Engineer: The target is a bacterial molybdopterin synthase sulfur carrier subunit: MNLTIKYYAFLRDKAGVSSEVIDVDIRTAEELYNLLNEKYQFQIDKSQLRVAVNDEFVDFNTSLVGNDKVVFIPPVAGG

The starting binder is an antibody Fv: VH: EVQLVESGGGLVKPGGSLKLSCAASGFTFSDYSMSWVRQTPEKRLEWVAMISDDGSSTYYPDSVKGRFTISRDNAKNTLYLQMSSLRSEDTAMYYCARLEFTNVPAYWGQGTLVTVSS VL: DIQMTQSPASQSASLGESVTITCLASQTIYFGLAWYQQKPGKSPQLLIYAADFLADGVPSRFSGSGSGTKFSFKISSLQAEDFVSYYCQQYNSKRKTFGGGTKLEIK

Where do they meet?

Analyst: Target Tyr8, Ala52, Val71, Ile73 and the Pro74 to Val76 loop offer a mostly nonpolar surface. Beside it lie target Arg50 and a loop carrying Asp55, Glu56 and Phe57. The antibody approaches mainly with CDR-H3 and its light chain. Numbering is sequential along each chain, not by an antibody scheme. Every structure here is modeled, and every verdict on binding is a prediction, not a measurement.

Engineer: The starting design is our incumbent, the best so far. What happens with light-chain p.Phe31Glu and p.Tyr49Met?

Analyst: Predicted binding is sharply reduced. In CDR-L1, Glu31 still touches target Arg50 and Phe57, though without a ring. Framework Met49 keeps contact with target Val76 but loses Ile73 and the tyrosine's hydrogen bonds to the Pro74 and Val76 backbone. Either mutation could be responsible.

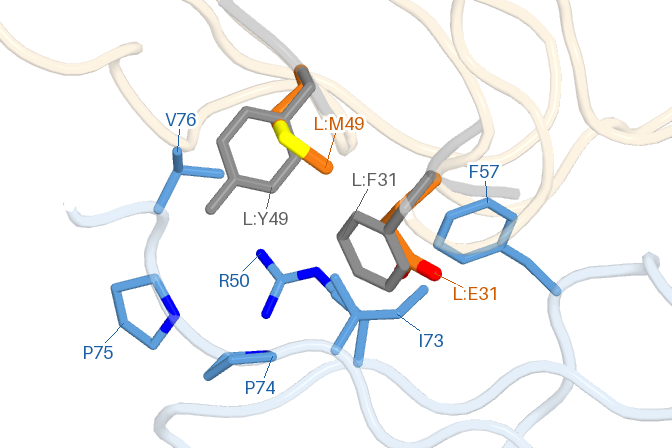
Light-chain p.Tyr49Met and p.Phe31Glu, with old side chains gray, new ones orange, and target residues including Arg50, Phe57 and Val76 blue. Only one of the repeated predictions is pictured each time, with dashes for its possible hydrogen bonds; some don't hold up in repeat predictions, and the text doesn't count them.

Engineer: And heavy-chain p.Glu100Ile with light-chain p.Asn92Ser?

Analyst: The calculation disfavors the pair. Neither residue at CDR-H3 position 100 touches the target steadily. In CDR-L3, Ser92 bonds backbone to backbone with target Phe57 but lacks the asparagine's packing. Light-chain Ser93 gains target Glu56, while heavy-chain Phe101 loses Val76. These contacts identify no clear cause.

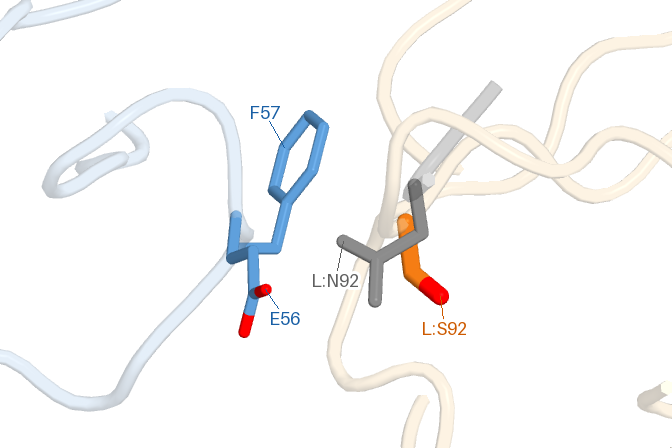
Light-chain p.Asn92Ser beside target Glu56 and Phe57.

Engineer: How does light-chain p.Gly32Asp fare?

Analyst: It is predicted to be severely damaging, and the complex cannot be modeled reliably. This CDR-L1 glycine only grazes target Phe57, so there may be no room for a side chain, particularly a charged one.

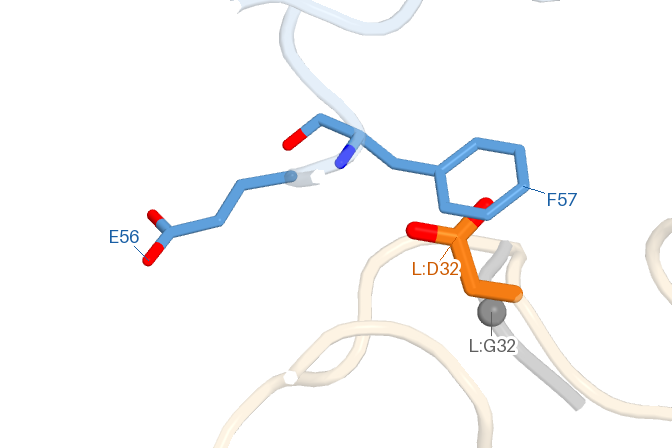
Light-chain p.Gly32Asp laid onto the earlier pose, near target Glu56 and Phe57.

Engineer: What about heavy-chain p.Phe101Trp plus light-chain p.Ala50Asp?

Analyst: This step is strongly disfavored, with no dependable pose. Phe101 lies against target Tyr8, Ile73 and Val76, and Ala50 of CDR-L2 against Phe57. Excess bulk or a charge beside the target's ring could each explain it.

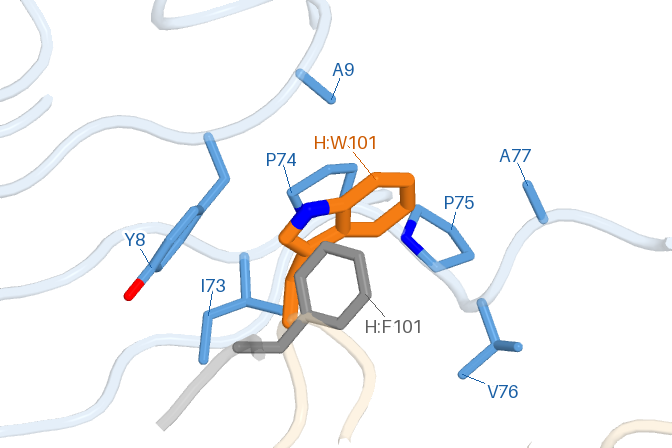
Heavy-chain p.Phe101Trp with target Tyr8, Ile73 and Val76.

Engineer: And light-chain p.Asn92Ser alone?

Analyst: Predicted binding is improved, making this the incumbent. Serine again gives up packing against target Phe57 while bonding to its backbone, and light-chain Ser93 reaches Glu56, though heavy-chain Phe101 loses Ile73. A smaller side chain may let the two loops settle together. This also implicates heavy-chain p.Glu100Ile in the earlier setback.

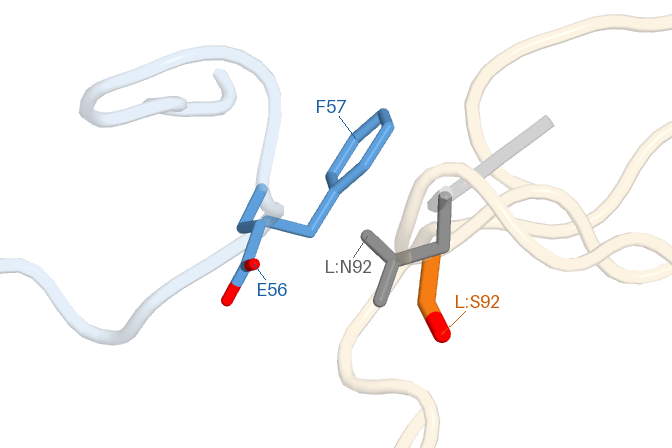
Target Glu56 and Phe57 around light-chain p.Asn92Ser.

Engineer: What comes of light-chain p.Gly32Tyr with p.Lys94Ser?

Analyst: Predicted binding is greatly reduced, and the antibody's placement is uncertain. Tyrosine may crowd target Phe57, consistent with limited space at position 32. However, serine also cannot replace the salt bridge from Lys94, in CDR-L3, to target Asp55, so the cause is unresolved.

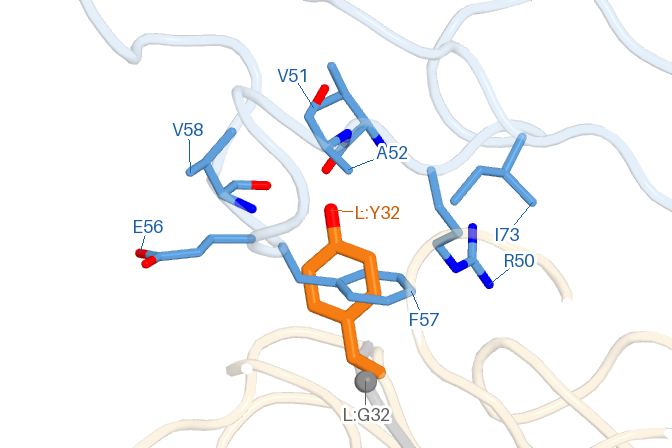
Light-chain p.Gly32Tyr laid onto the earlier pose, among target Arg50, Ala52, Phe57 and Ile73.

Engineer: How about light-chain p.Phe31Ile?

Analyst: The calculation disfavors it. Isoleucine still meets target Arg50 and Phe57, but light-chain Ser92 loses its backbone bond and Ser93 loses Glu56. New heavy-chain contacts with target Lys6 and Arg12 do not compensate. A flat ring may seat the light chain better than a branched side chain.

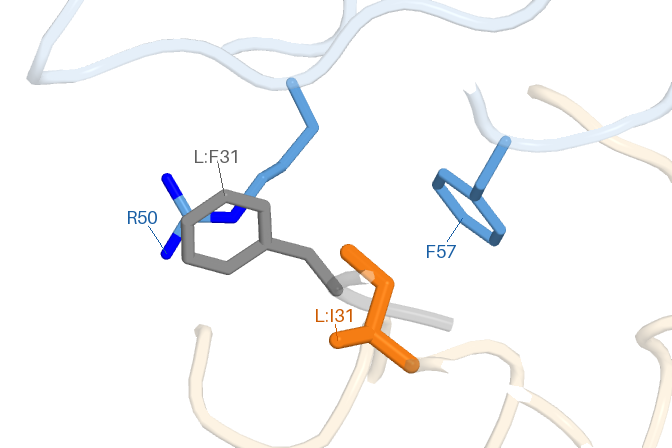
Light-chain p.Phe31Ile beside target Arg50 and Phe57.

Engineer: What does light-chain p.Asp52Tyr do?

Analyst: It is predicted to be highly damaging, leaving no trustworthy pose. Asp52 in CDR-L2 forms a salt bridge with target Arg50. Losing that charge pairing is a likely cause, although the added bulk may contribute.

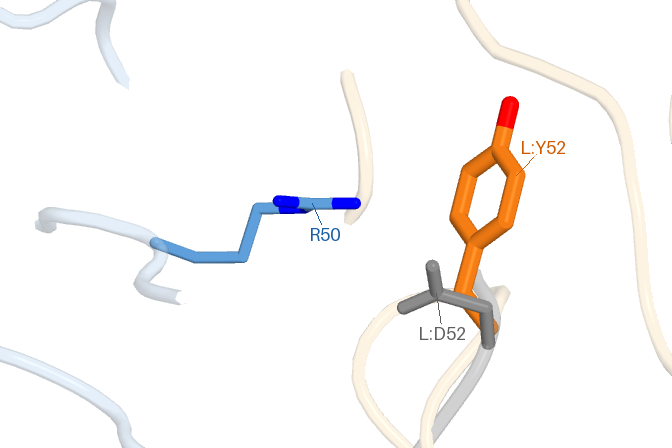
Light-chain p.Asp52Tyr with target Arg50.

Engineer: And light-chain p.Ile29Leu with p.Tyr30Asp?

Analyst: Predicted binding is reduced. In CDR-L1, position 29 loses its faint touch on target Phe57. Tyr30 spans target Phe57, Val58 and Asp59, whereas aspartate reaches only Phe57, and light-chain Ser92 loses its backbone bond. Repulsion from target Asp59 is plausible, but neither mutation is isolated.

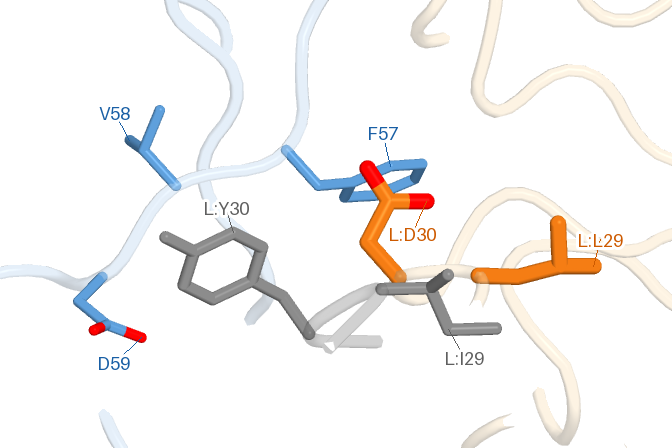
Light-chain p.Tyr30Asp and p.Ile29Leu near target Phe57, Val58 and Asp59.

Engineer: Where do light-chain p.Phe53Leu and p.Tyr91His lead?

Analyst: They are heavily disfavored, and no reliable complex emerges. Phe53 in CDR-L2 covers target Leu49, Arg50, Ile73, Pro74 and Pro75, while Tyr91 in CDR-L3 rests against Phe57. Smaller replacements may leave either surface poorly covered.

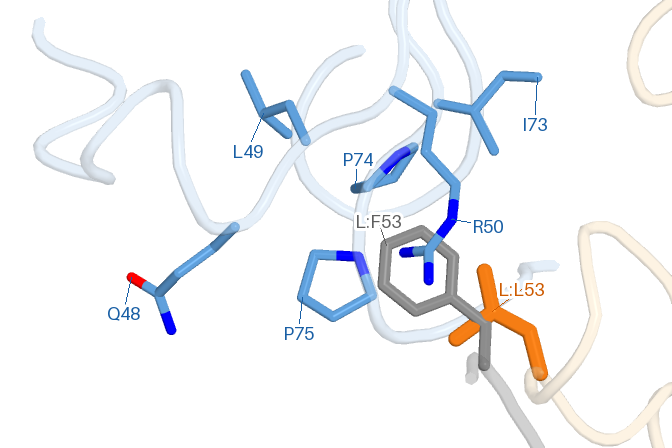
Light-chain p.Phe53Leu among target Leu49, Arg50, Ile73, Pro74 and Pro75.

Engineer: What about heavy-chain p.Thr102Asn with light-chain p.Lys94Arg?

Analyst: The pair is predicted to be advantageous and joins the incumbent. In CDR-H3, Asn102 keeps threonine's contacts with target Ala52 and Asp55, adding Phe57 and a hydrogen bond to the Asp55 backbone. Arg94 preserves the Asp55 salt bridge, though lysine's bond to the Asn54 backbone is absent here. Heavy-chain Phe101 also gains target Ile73 and Pro74. The amide's new bond may help, but the credit belongs to the pair.

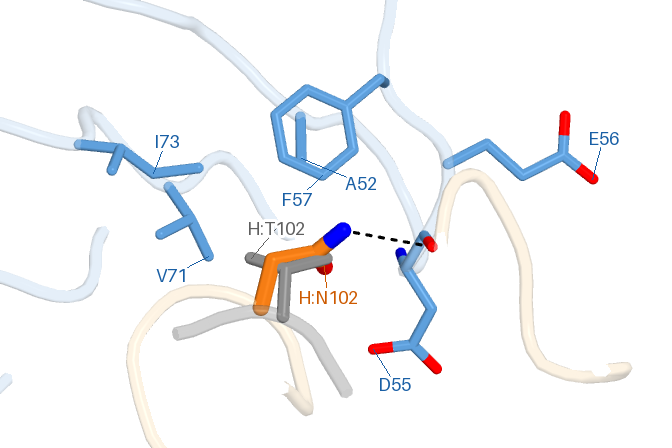
Heavy-chain p.Thr102Asn with target Ala52, Asp55 and Phe57.

Engineer: How does light-chain p.Phe31Tyr compare?

Analyst: Predicted binding is essentially unchanged, so the incumbent keeps phenylalanine. Both rings lie against target Arg50 and Phe57, and the hydroxyl adds no evident bond. Heavy-chain Phe101 loses Pro74. Alongside the isoleucine result, this suggests the ring is what matters.

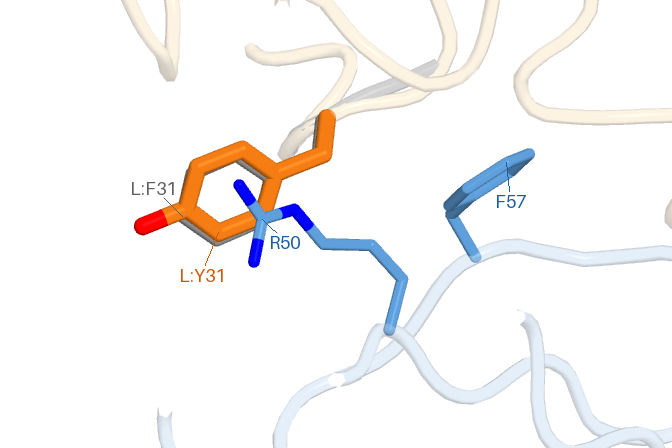
Light-chain p.Phe31Tyr beside target Arg50 and Phe57.

Engineer: And light-chain p.Arg94Ile?

Analyst: It is predicted to be tolerated, without a gain, so arginine stays. Isoleucine touches target Asp55 but forms no salt bridge. That charge pair apparently contributes little overall, perhaps because water competes for both partners.

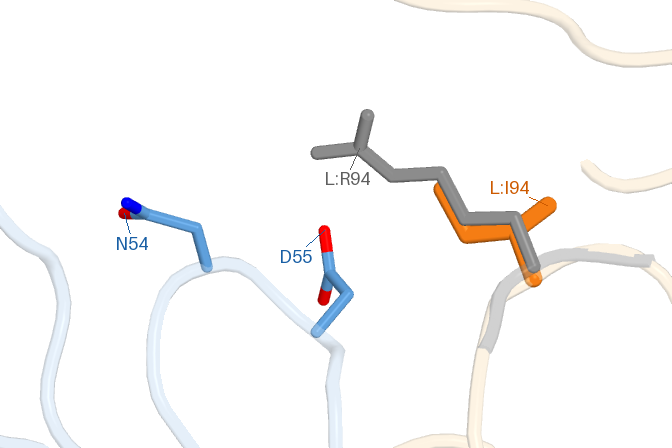
Light-chain p.Arg94Ile near target Asn54 and Asp55.

Engineer: What follows from light-chain p.Tyr91Val and p.Ser92Tyr?

Analyst: This step is disfavored by the calculation. Tyr92 keeps the backbone bond and adds packing against target Glu56 and Phe57, but Val91 scarcely reaches Phe57, and heavy-chain Phe101 loses Pro74. A ring at 92 seemingly cannot stand in for one at 91, or carries its own cost.

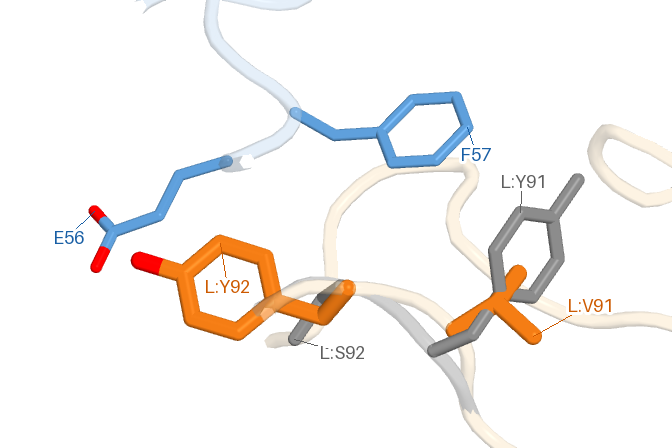
Light-chain p.Ser92Tyr and p.Tyr91Val with target Glu56 and Phe57.

Engineer: How about heavy-chain p.Phe101Met with light-chain p.Tyr30Ile?

Analyst: The calculation favors them, and both enter the incumbent. Met101 retains target Tyr8, Ile73 and Pro74. Ile30 keeps Phe57 but gives up Val58 and Asp59, while heavy-chain Asp31 gains a hydrogen bond to target Ser18. Flexible methionine may fit the nonpolar patch better, though the contacts do not settle which mutation helps.

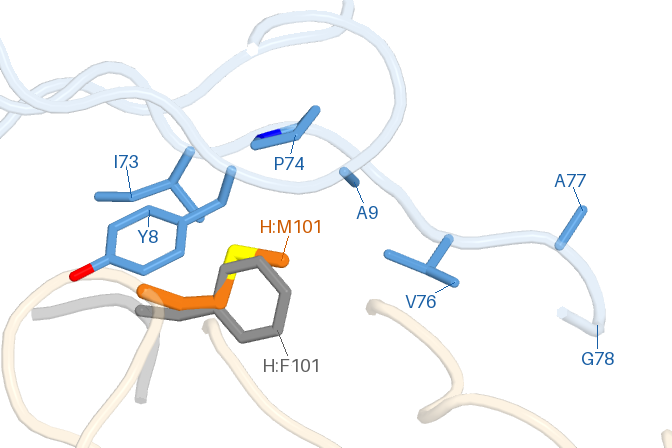
Heavy-chain p.Phe101Met among target Tyr8, Ile73 and Pro74.

Engineer: What does heavy-chain p.Asn102Val do?

Analyst: Predicted binding is reduced. Valine keeps the packing and adds target Val71, but its side chain cannot bond to the Asp55 backbone. Heavy-chain Asp31, Glu100 and Met101 also lose Ser18, Tyr8 and Pro74, respectively. Threonine lacks that backbone bond too, which supports a role for the amide.

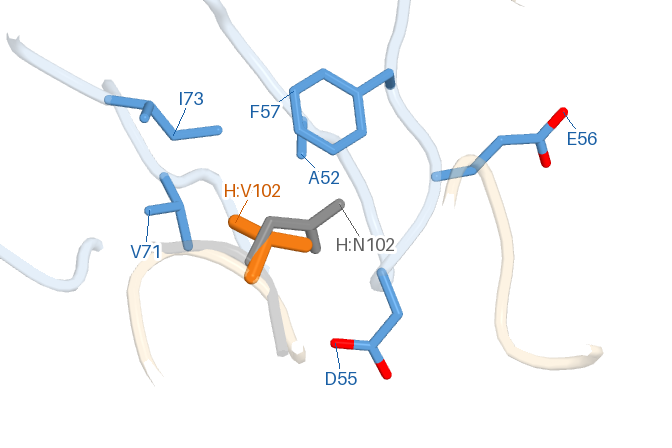
Heavy-chain p.Asn102Val with target Ala52, Asp55, Phe57 and Val71.

Engineer: And heavy-chain p.Asp53Gln with light-chain p.Ser92Leu?

Analyst: They are predicted to be very damaging, with no credible pose. Glutamine removes the charge that pairs CDR-H2 Asp53 with target Lys6, and leucine may crowd the backbone contact at Phe57. The two effects cannot be separated.

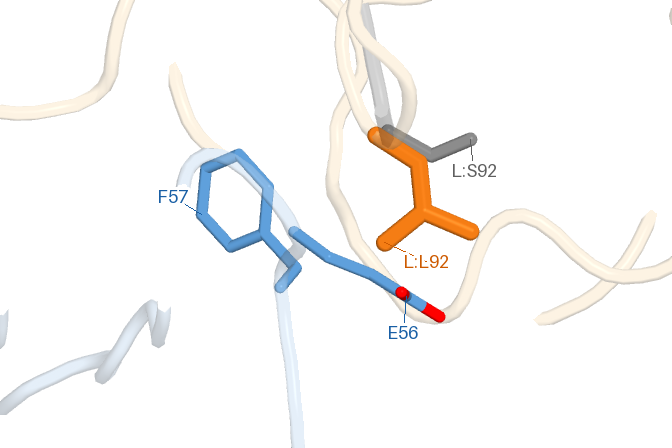
Light-chain p.Ser92Leu laid onto the earlier pose, beside target Glu56 and Phe57.

Engineer: What happens with light-chain p.Ile30Ser and p.Tyr49Asn?

Analyst: Predicted binding is steeply reduced. Ser30 still touches target Phe57, but Asn49 loses the tyrosine's hold on Ile73, Pro74 and Val76. Heavy-chain Asp31 and Glu100 lose their target contacts too. Both steps replacing Tyr49 fare badly, suggesting that its reach and hydroxyl matter, although each includes another mutation.

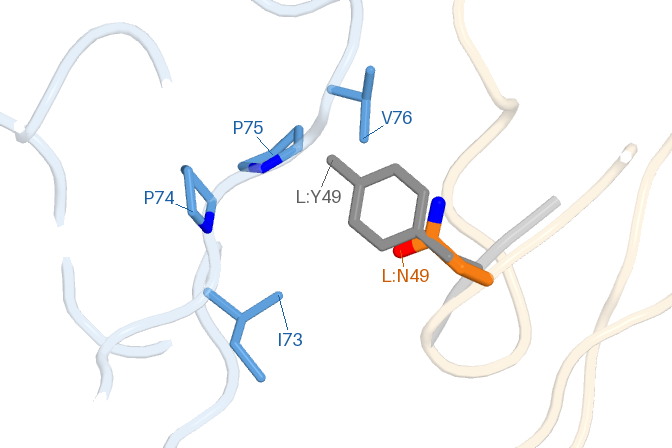
Light-chain p.Tyr49Asn near target Ile73 through Val76.

Engineer: Which design is best overall?

Analyst: The incumbent carrying heavy-chain p.Phe101Met and p.Thr102Asn with light-chain p.Tyr30Ile, p.Asn92Ser and p.Lys94Arg. Its predicted binding is greatly improved over the start, and its interface is modeled with confidence. Its sequence is: VH: EVQLVESGGGLVKPGGSLKLSCAASGFTFSDYSMSWVRQTPEKRLEWVAMISDDGSSTYYPDSVKGRFTISRDNAKNTLYLQMSSLRSEDTAMYYCARLEMNNVPAYWGQGTLVTVSS VL: DIQMTQSPASQSASLGESVTITCLASQTIIFGLAWYQQKPGKSPQLLIYAADFLADGVPSRFSGSGSGTKFSFKISSLQAEDFVSYYCQQYSSRRKTFGGGTKLEIK

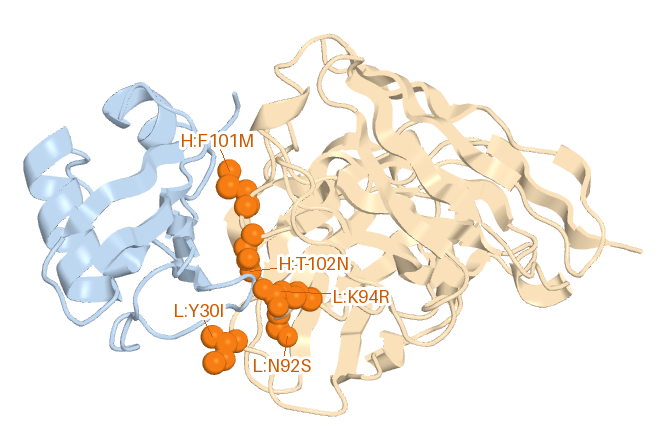
The whole final complex, with the target pale blue, the binder pale orange and side chains that differ from the start as orange spheres.

Engineer: So what does this target want from a binder?

Analyst: Around target Phe57, the predictions favor an aromatic ring at light-chain 31, glycine at 32 and a small serine at 92, where the backbones pair. Light-chain Tyr91 probably helps there too, and isoleucine serves at 30. Over target Tyr8 and Ile73 through Val76, they favor nonpolar cover from heavy-chain Met101 and light-chain Tyr49 and Phe53, though that evidence comes from paired mutations.

Among polar contacts, they favor heavy-chain Asn102 bonding to the target Asp55 backbone, light-chain Asp52 facing Arg50 and, less certainly, heavy-chain Asp53 facing Lys6. The charge at light-chain 94 appears dispensable.

They disfavor enlarging light-chain Gly32, removing the ring at light-chain 31, or exchanging light-chain Asp52 or heavy-chain Asn102 for more hydrophobic residues. Heavy-chain Glu100 also seems worth keeping. Extra packing alone is not expected to repay the loss of a well-placed hydrogen bond.